Client: Which surface of the target, a bacterial addiction module toxin of the RelE/StbE family, does this nanobody cover?

Target: MLKPIHLRLFEKEVVKAKKRGKDIEKLKEVMKLLTLDGPLPPKNRNHKLKGDYVGYWECHIEPDWLLVYKKTETEIIFARTGSHSDLF

Starting nanobody: QVQLVESGGGVVQAGGSLRLSCAASGSVTSDDVMAWYRQAPGNVRRLVAAILDGGRTTNYEDSVRGRFTISRDNAENTVSLQMNSLKPEDTAIYYCNVFDDDSLSDFGSNSWGQGTQVTVSS

Modelled complex:
């Protein structure tokens, strides 16, 4: 099990998603799976990011609801969440 | 605080089966995540299987999918791991783990059992 770390921008973006009526329990479920340090289901389309986000991963909570994270040997760092257009 | 007691480990031949059990005492709710991890000699502790969302969602490491089944008894606060078609590679100490929603931040609880040895001989 990894130690979860929330970036401040991630925390603000969770509040924004909640205000937009997103189901935060879907986000929590994916965060639990990542914190377990186990595989994500194929539906989450987990993949590495490149360029300015080298070392980060992206997965889908919903088709246009993304979670950006970084994993070390001991930590899971939740960095960003939101739509593709809001994040990129 | 949650206390965890694993049982059901032992020695079995390849192709055999074992059932691990973990009894949780203390404040455990249906929202808590219950999981099995294992640690082989010289390796780090890795996820085997997890059960969450009151038992509605399961997650398995790829190498055990289709052979192992995690289940939960919410009335008894017990998580079990049915291990079928065991291989020598499954030899490890198996650990029970429980964590809550607050463990997604620094404010939650995360508890481990002492482990139970599983040895699969060829």
């Amino acid at each position: 099990m990894l130690k979860p770390i929330h970036l401040r921008l991630f925390e603000k973006e969770v509040v924004k998603a909640k205000k937009r009526g997103k189901d935060i329990e879907k986000l929590k479920e994916v965060m639990k799976l990542l914190t377990l340090d186990g595989p994500l289901p194929p539906k989450n389309r987990n993949h590495k990011l490149k360029g300015d986000y080298v070392g980060y991963w992206e997965c889908h909570i919903e088709p246009d609801w993304l979670l950006v994270y970084k994993k070390t040997e001991t930590e899971i760092i939740f960095a960003r969440t939101g739509s593709h257009s809001d994040l990129f | 605080q949650v206390q965890l007691v694993e049982s059901g480990g032992g020695v079995v031949q390849a192709g055999g089966s074992l059932r691990l059990s973990c009894a949780a005492s203390g404040s455990v709710t249906s929202d808590d995540v219950m999981a099995w991890y294992r640690q082989a000699p010289g390796n780090v502790r890795r996820l085997v299987a997890a059960i969450l969302d009151g038992g509605r969602t399961t997650n398995y490491e790829d190498s055990v999918r289709g052979r192992f089944t995690i289940s939960r008894d919410n009335a008894e606060n017990t998580v079990s791991l049915q291990m079928n078609s065991l291989k020598p590679e499954d030899t490890a100490i198996y650990y029970c783990n429980v964590f809550d929603d607050d463990s997604l931040s620094d404010f939650g609880s995360n508890s481990w059992g002492q482990g139970t040895q599983v040895t699969v001989s060829s």

Consultant: Mainly one face of a helix, from the target's Lys28 to Leu36, along with the loop after it and the N-terminal stretch from Met1 to His6. Numbering is sequential along each chain, with no antibody scheme. The structures and all changes in binding are computed, not measured.

Client: Would one anticipate weaker binding with glutamate in place of the binder's Asp101 and glycine in place of Phe107, both in CDR3?

Consultant: No, better binding is anticipated, and this candidate becomes the running best. Glu101 keeps the salt bridges to the target's Lys28 and Lys32 and still lies near its like-charged Glu25, but the longer side chain also rests against Lys32. Position 107 makes no lasting contact either way. The credit can't be assigned to either substitution alone.

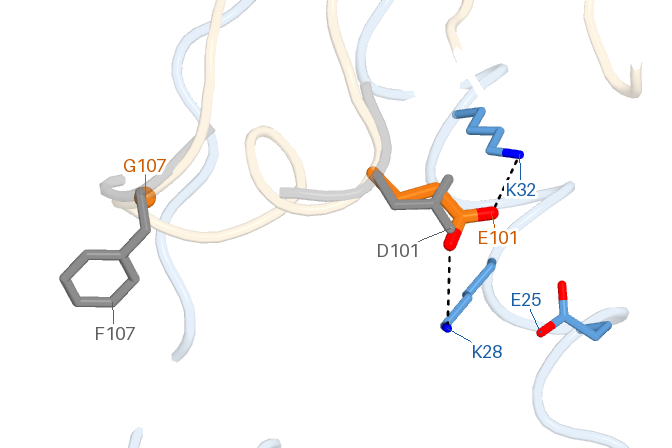
Glutamate in place of Asp101 and glycine in place of Phe107, with old side chains gray, new ones orange, and the target's Glu25, Lys28 and Lys32 blue. These views use one predicted model apiece and draw its polar contacts as dashes; the text goes by what most predictions agree on, which may be fewer bonds.

Client: Consider leucine in place of Asp106 and aspartate in place of Asn110, again in CDR3. Do they raise, lower or preserve predicted binding?

Consultant: They lower it. Leu106 reaches the target's Ile5, and Asp110 adds a hydrogen bond to the backbone of its Met1. However, the binder's Tyr37 loses its own bond to that backbone, and its Leu104 leaves the target's Lys28. The new contacts may come at the expense of existing ones.

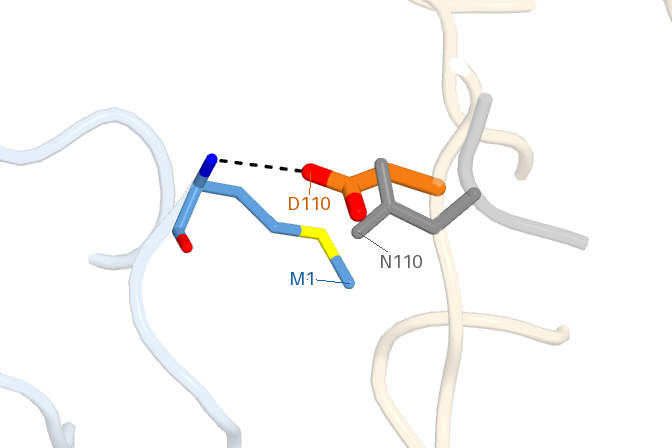
Aspartate in place of Asn110, beside the target's Met1.

Client: With tryptophan in place of Val33 in CDR1 and phenylalanine in place of Asn97 in CDR3, would the modelled grip loosen?

Consultant: Yes, greatly, and no reliable bound arrangement emerges. Val33 sits against the target's Lys32 and Leu36, while Asn97 only grazes its Met1. Crowding by the large rings is plausible, though either could be responsible.

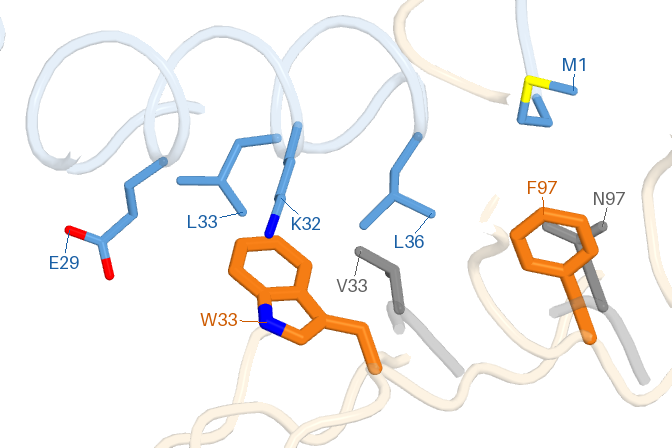
Tryptophan in place of Val33 and phenylalanine in place of Asn97, with the target's Met1, Glu29, Lys32, Leu33 and Leu36.

Client: Would phenylalanine in place of Leu104 in CDR3 be preferred over the running best?

Consultant: No, the running best is predicted to bind better. The ring touches the target's Lys28, Met31 and Lys32 as leucine does, but the backbone hydrogen bond to its His6 disappears. The binder's Glu101 also loses its salt bridge to Lys32, so the bulkier residue may displace the loop.

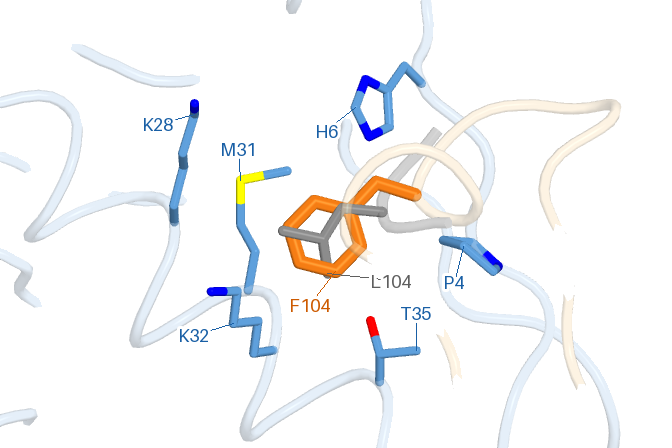
Phenylalanine in place of Leu104, among the target's His6, Lys28, Met31 and Lys32.

Client: Does glycine in place of Ala35, at the end of CDR1, cost predicted affinity?

Consultant: Yes, a great deal. Alanine only brushes the target's Leu36, and glycine makes no stable contact. Yet the binder's Tyr37 loses its side-chain contact with Leu36, and its Thr57 loses a hydrogen bond to the target's Glu29. I infer that the methyl group supports the surrounding binding face.

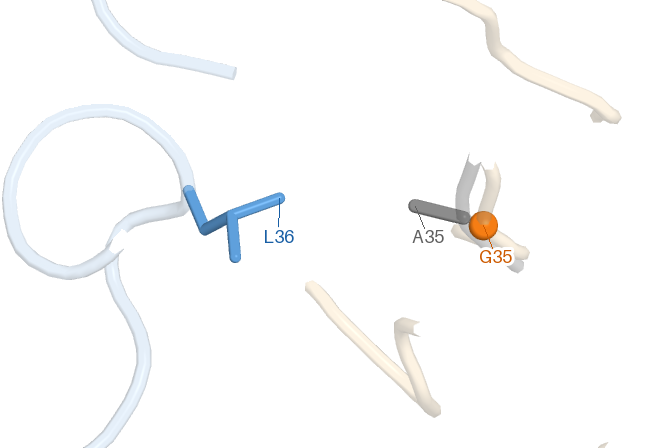
Glycine in place of Ala35, near the target's Leu36.

Client: Would one expect weaker binding with aspartate in place of Phe99 in CDR3?

Consultant: Yes, far weaker binding is expected, and the complex can't be placed with confidence. Phe99 lies against the target's Met1, Thr35 and Leu36. Aspartate probably fails to cover this largely nonpolar patch, and burying a charge there would be costly.

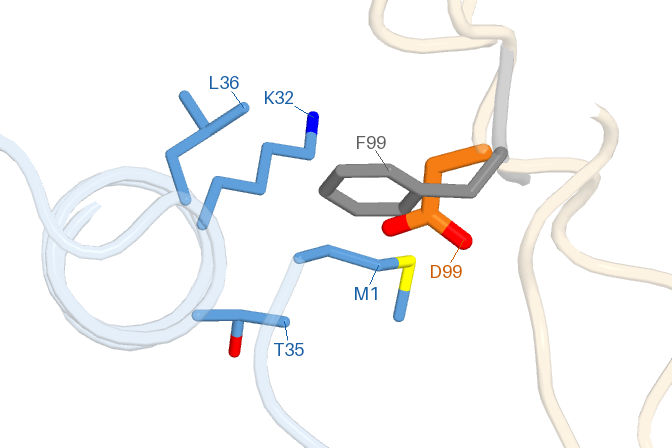
Aspartate in place of Phe99, laid onto the earlier design's pose, with the target's Met1, Lys32, Thr35 and Leu36.

Client: Consider tyrosine in place of Glu101. What happens to predicted binding?

Consultant: It rises, and this candidate becomes the running best. Tyrosine gives up glutamate's salt bridges but lies against the target's Pro4, His6, Met31 and Lys32, and hydrogen-bonds to His6. The binder's Asp102 takes over the bridge to the target's Lys28, while its Leu104 moves from Lys28 and His6 toward Met1. The ring appears to fill the space between the helix and the N-terminal strand, and it removes a negative charge near the target's Glu25.

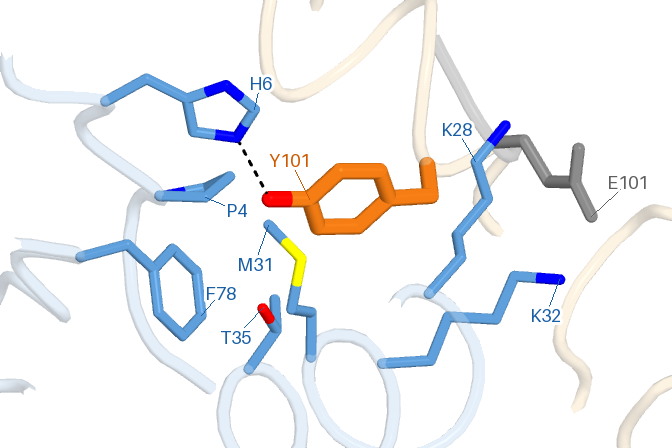
Tyrosine in place of Glu101, among the target's Pro4, His6, Lys28, Met31 and Lys32.

Client: If a candidate had asparagine in place of Leu104 and aspartate in place of Ser105, would it lose grip in the model?

Consultant: Yes, its predicted grip loosens sharply. Leu104 now covers the target's Met1 and Pro4, and Ser105 also touches Pro4, but neither replacement holds a contact. The binder's Tyr37, Leu47 and Ala50 also stop nestling against the target's Leu36. These more polar side chains probably favor water over that surface, though their effects can't be separated.

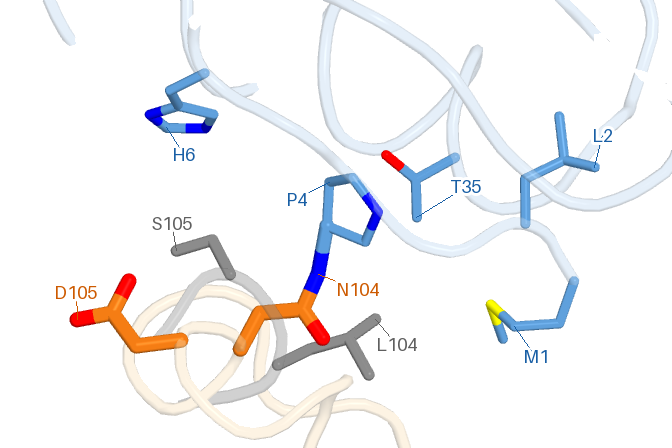
Asparagine in place of Leu104 and aspartate in place of Ser105, near the target's Met1, Pro4 and His6.

Client: Would valine in place of Ala50 in CDR2 be preferred for engaging the target?

Consultant: No, the prediction favors the running best. Both residues touch the target's Leu36, but with valine the binder's Leu52 shifts from the target's Lys32 toward Glu29, and its Asn59 loses the target's Leu33. A branched side chain seems too large for this spot.

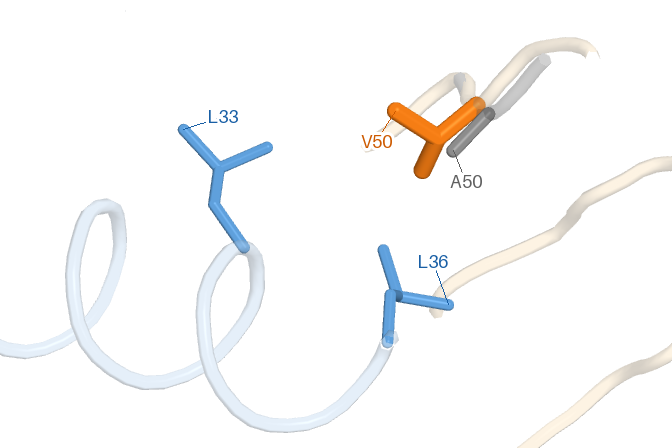
Valine in place of Ala50, beside the target's Leu33 and Leu36.

Client: Is predicted affinity lost with tyrosine in place of Asp31 in CDR1 and tryptophan in place of Asn59 in CDR2?

Consultant: No, it is roughly preserved, and the running best stands. Trp59 keeps asparagine's contact with the target's Leu33 and its hydrogen bond to the Pro39 backbone, and spreads over Pro39 and Pro41. Tyr31 loses aspartate's faint touch on the target's Lys32. The binder's Ala50 and Leu104 lose contacts too, which may offset the added surface.

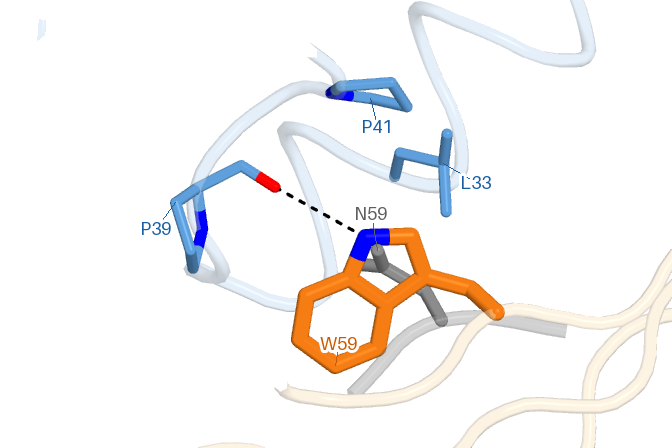
Tryptophan in place of Asn59, with the target's Leu33, Pro39 and Pro41.

Client: Would one anticipate poorer binding with serine in place of Tyr101?

Consultant: Yes, much poorer binding is anticipated. Serine merely skims the target's Lys28 and Lys32, abandoning Pro4, His6 and Met31. The binder's Asp53 and Asp102 also lose their salt bridges to Lys32 and Lys28, respectively. A hydroxyl apparently needs the ring's reach and bulk to be useful here.

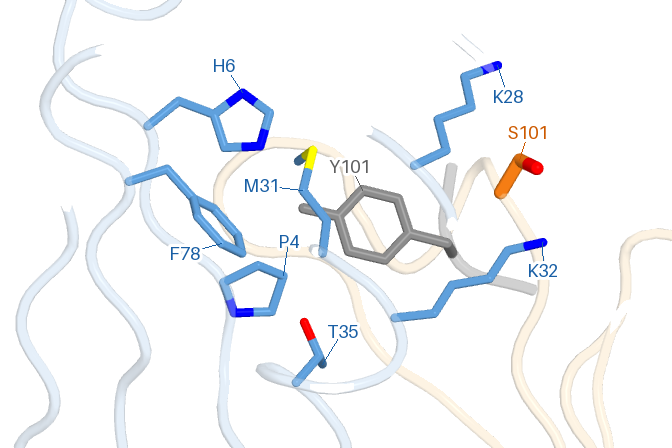
Serine in place of Tyr101, with the target's Pro4, His6, Lys28, Met31 and Lys32.

Client: Consider aspartate in place of Leu52 in CDR2. Does predicted binding rise, fall or hold?

Consultant: It falls steeply, leaving no dependable binding geometry. Leu52 rests on the target's Lys32 and Leu33. An acid might seem a good partner for lysine, but much of that side chain is hydrocarbon, and the target's Glu29 is close by. Lost nonpolar contact and charge repulsion are both plausible causes.

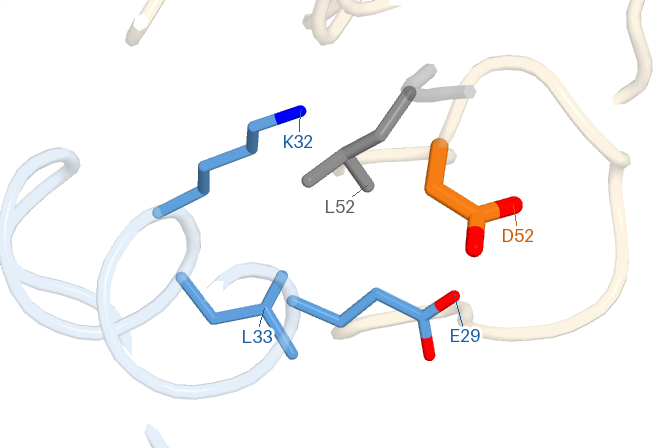
Aspartate in place of Leu52, near the target's Glu29, Lys32 and Leu33.

Client: With serine in place of Asp102 in CDR3, would the computed grip loosen?

Consultant: Yes, by a wide margin. The salt bridge to the target's Lys28 gives way to a hydrogen bond from the binder's backbone. The binder's Asp53 loses its bridge to the target's Lys32, and its Phe99 loses the target's Leu36. The charge pair probably helps hold CDR3 in position.

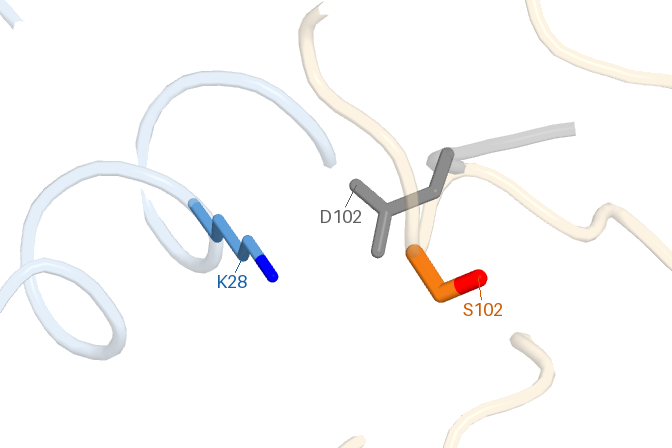
Serine in place of Asp102, with the old binder laid onto the new pose beside the target's Lys28.

Client: Would threonine in place of Ala50 be preferred over the running best?

Consultant: No, the running best is predicted to bind far better. Threonine still touches the target's Leu36, but the binder's Leu52 slips off both Lys32 and Leu33 on the helix. Threonine branches like valine, and its hydroxyl may add a penalty in these nonpolar surroundings.

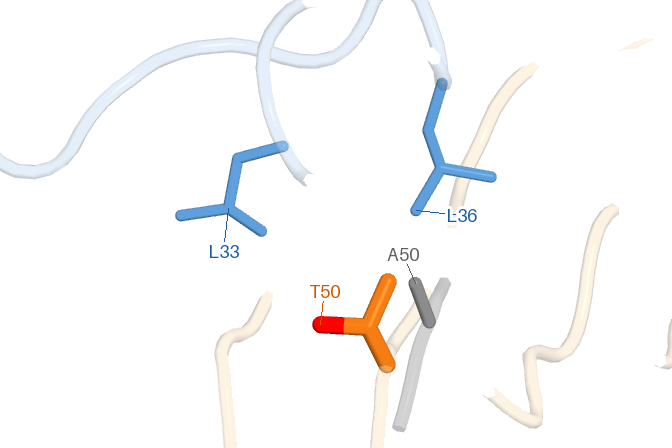
Threonine in place of Ala50, beside the target's Leu33 and Leu36.

Client: Does leucine in place of Asn97 reduce predicted affinity?

Consultant: No, it stays about the same, so the substitution isn't carried forward. Leucine makes fuller contact with the target's Met1, while the binder's Leu47 loses the target's Gly38. The position seems to tolerate a medium-sized nonpolar residue without benefiting.

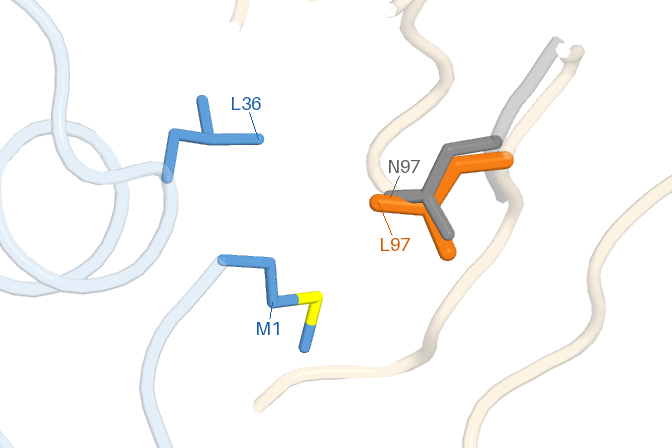
Leucine in place of Asn97, with the target's Met1 and Leu36.

Client: Would one expect weaker binding with glutamate in place of Asp102?

Consultant: No, comparable binding is expected, and aspartate stays. Glutamate keeps the salt bridge to the target's Lys28, and the binder's Trp112 picks up contact with the target's Met1. Taken with the serine result, this suggests that charge matters more than length here.

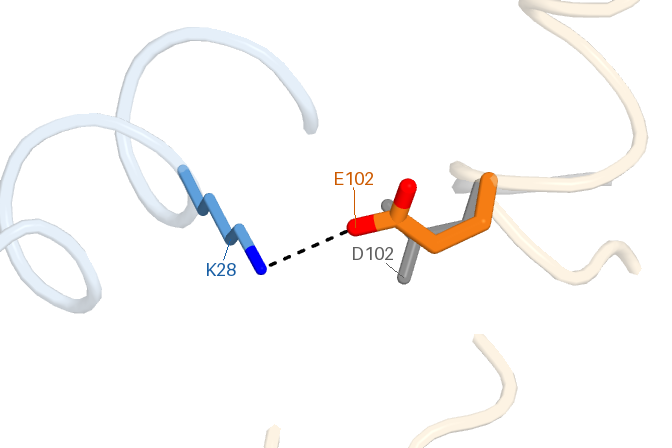
Glutamate in place of Asp102, beside the target's Lys28.

Client: Consider glycine in place of Asp31 and aspartate in place of Asn110. How does predicted binding respond?

Consultant: It is essentially preserved, and the running best is unchanged. Glycine drops a marginal contact with the target's Lys32, and Asp110 touches its Met1 as asparagine does. That hints that Leu106 contributed to the earlier loss alongside Asp110, but the backgrounds differ and neither substitution appears alone.

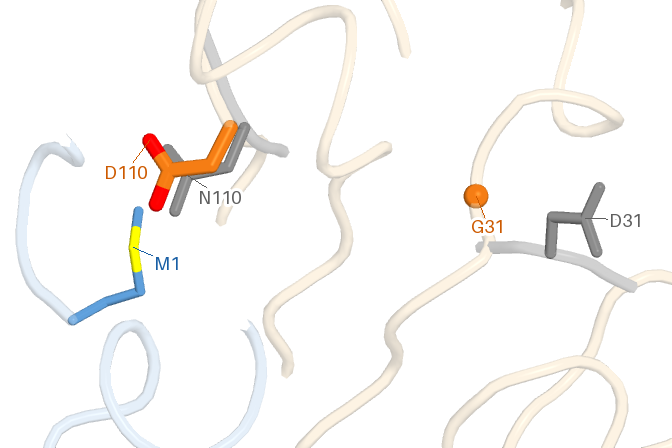
Aspartate in place of Asn110 and glycine in place of Asp31, with the target's Met1.

Client: If a candidate had valine in place of Leu52, would its modelled grip loosen?

Consultant: Yes, it would. Valine keeps the contact with the target's Lys32 but no longer reaches Leu33. Leucine's extra length seems necessary to span both.

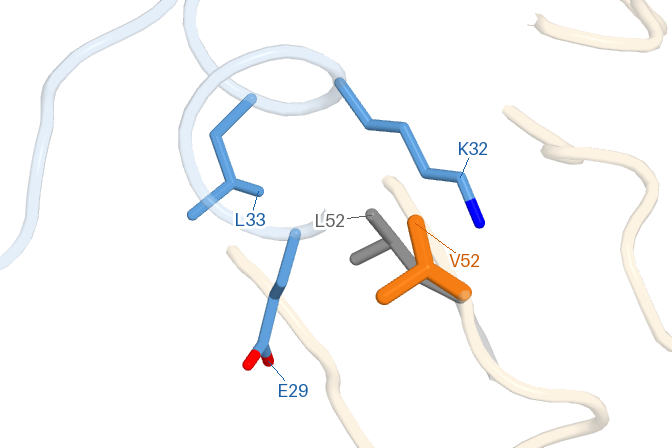
Valine in place of Leu52, near the target's Glu29, Lys32 and Leu33.

Client: Which design comes out best overall?

Consultant: The one with tyrosine in place of the original Asp101 and glycine in place of Phe107. It has a confidently modelled interface and is predicted to bind far better than the start.

Its sequence: QVQLVESGGGVVQAGGSLRLSCAASGSVTSDDVMAWYRQAPGNVRRLVAAILDGGRTTNYEDSVRGRFTISRDNAENTVSLQMNSLKPEDTAIYYCNVFDYDSLSDGGSNSWGQGTQVTVSS

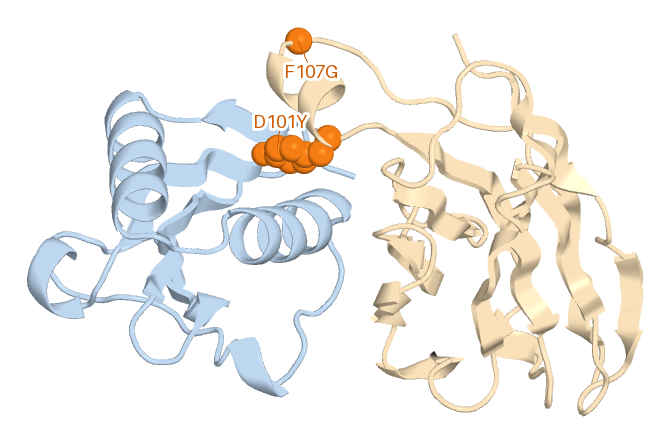
The whole final complex, with the target pale blue, the binder pale orange, and side chains that differ from the start as orange spheres.

Client: So what does this target want from a binder?

Consultant: The predictions favor a close-fitting, largely nonpolar surface around the target's Leu36, formed by the binder's Val33, Tyr37, Leu47, Ala50 and Phe99 and supported by Ala35. They favor leucine at binder position 52 to span the target's Lys32 and Leu33, and leucine at 104 over its Met1 and Pro4. At 101 they favor tyrosine, whose ring bridges helix and strand and whose hydroxyl can bond to the target's His6. At 102, either acid serves to pair with the target's Lys28.

Binder positions 31, 59, 97 and 110 look more tolerant, though mostly on evidence from paired substitutions. The predictions argue against acids at 52 or 99, branching at 50, glycine at 35, serine at 101 or 102, and phenylalanine at 104. Paired large rings at 33 and 97 also fare badly, as does making 104 and 105 more polar together.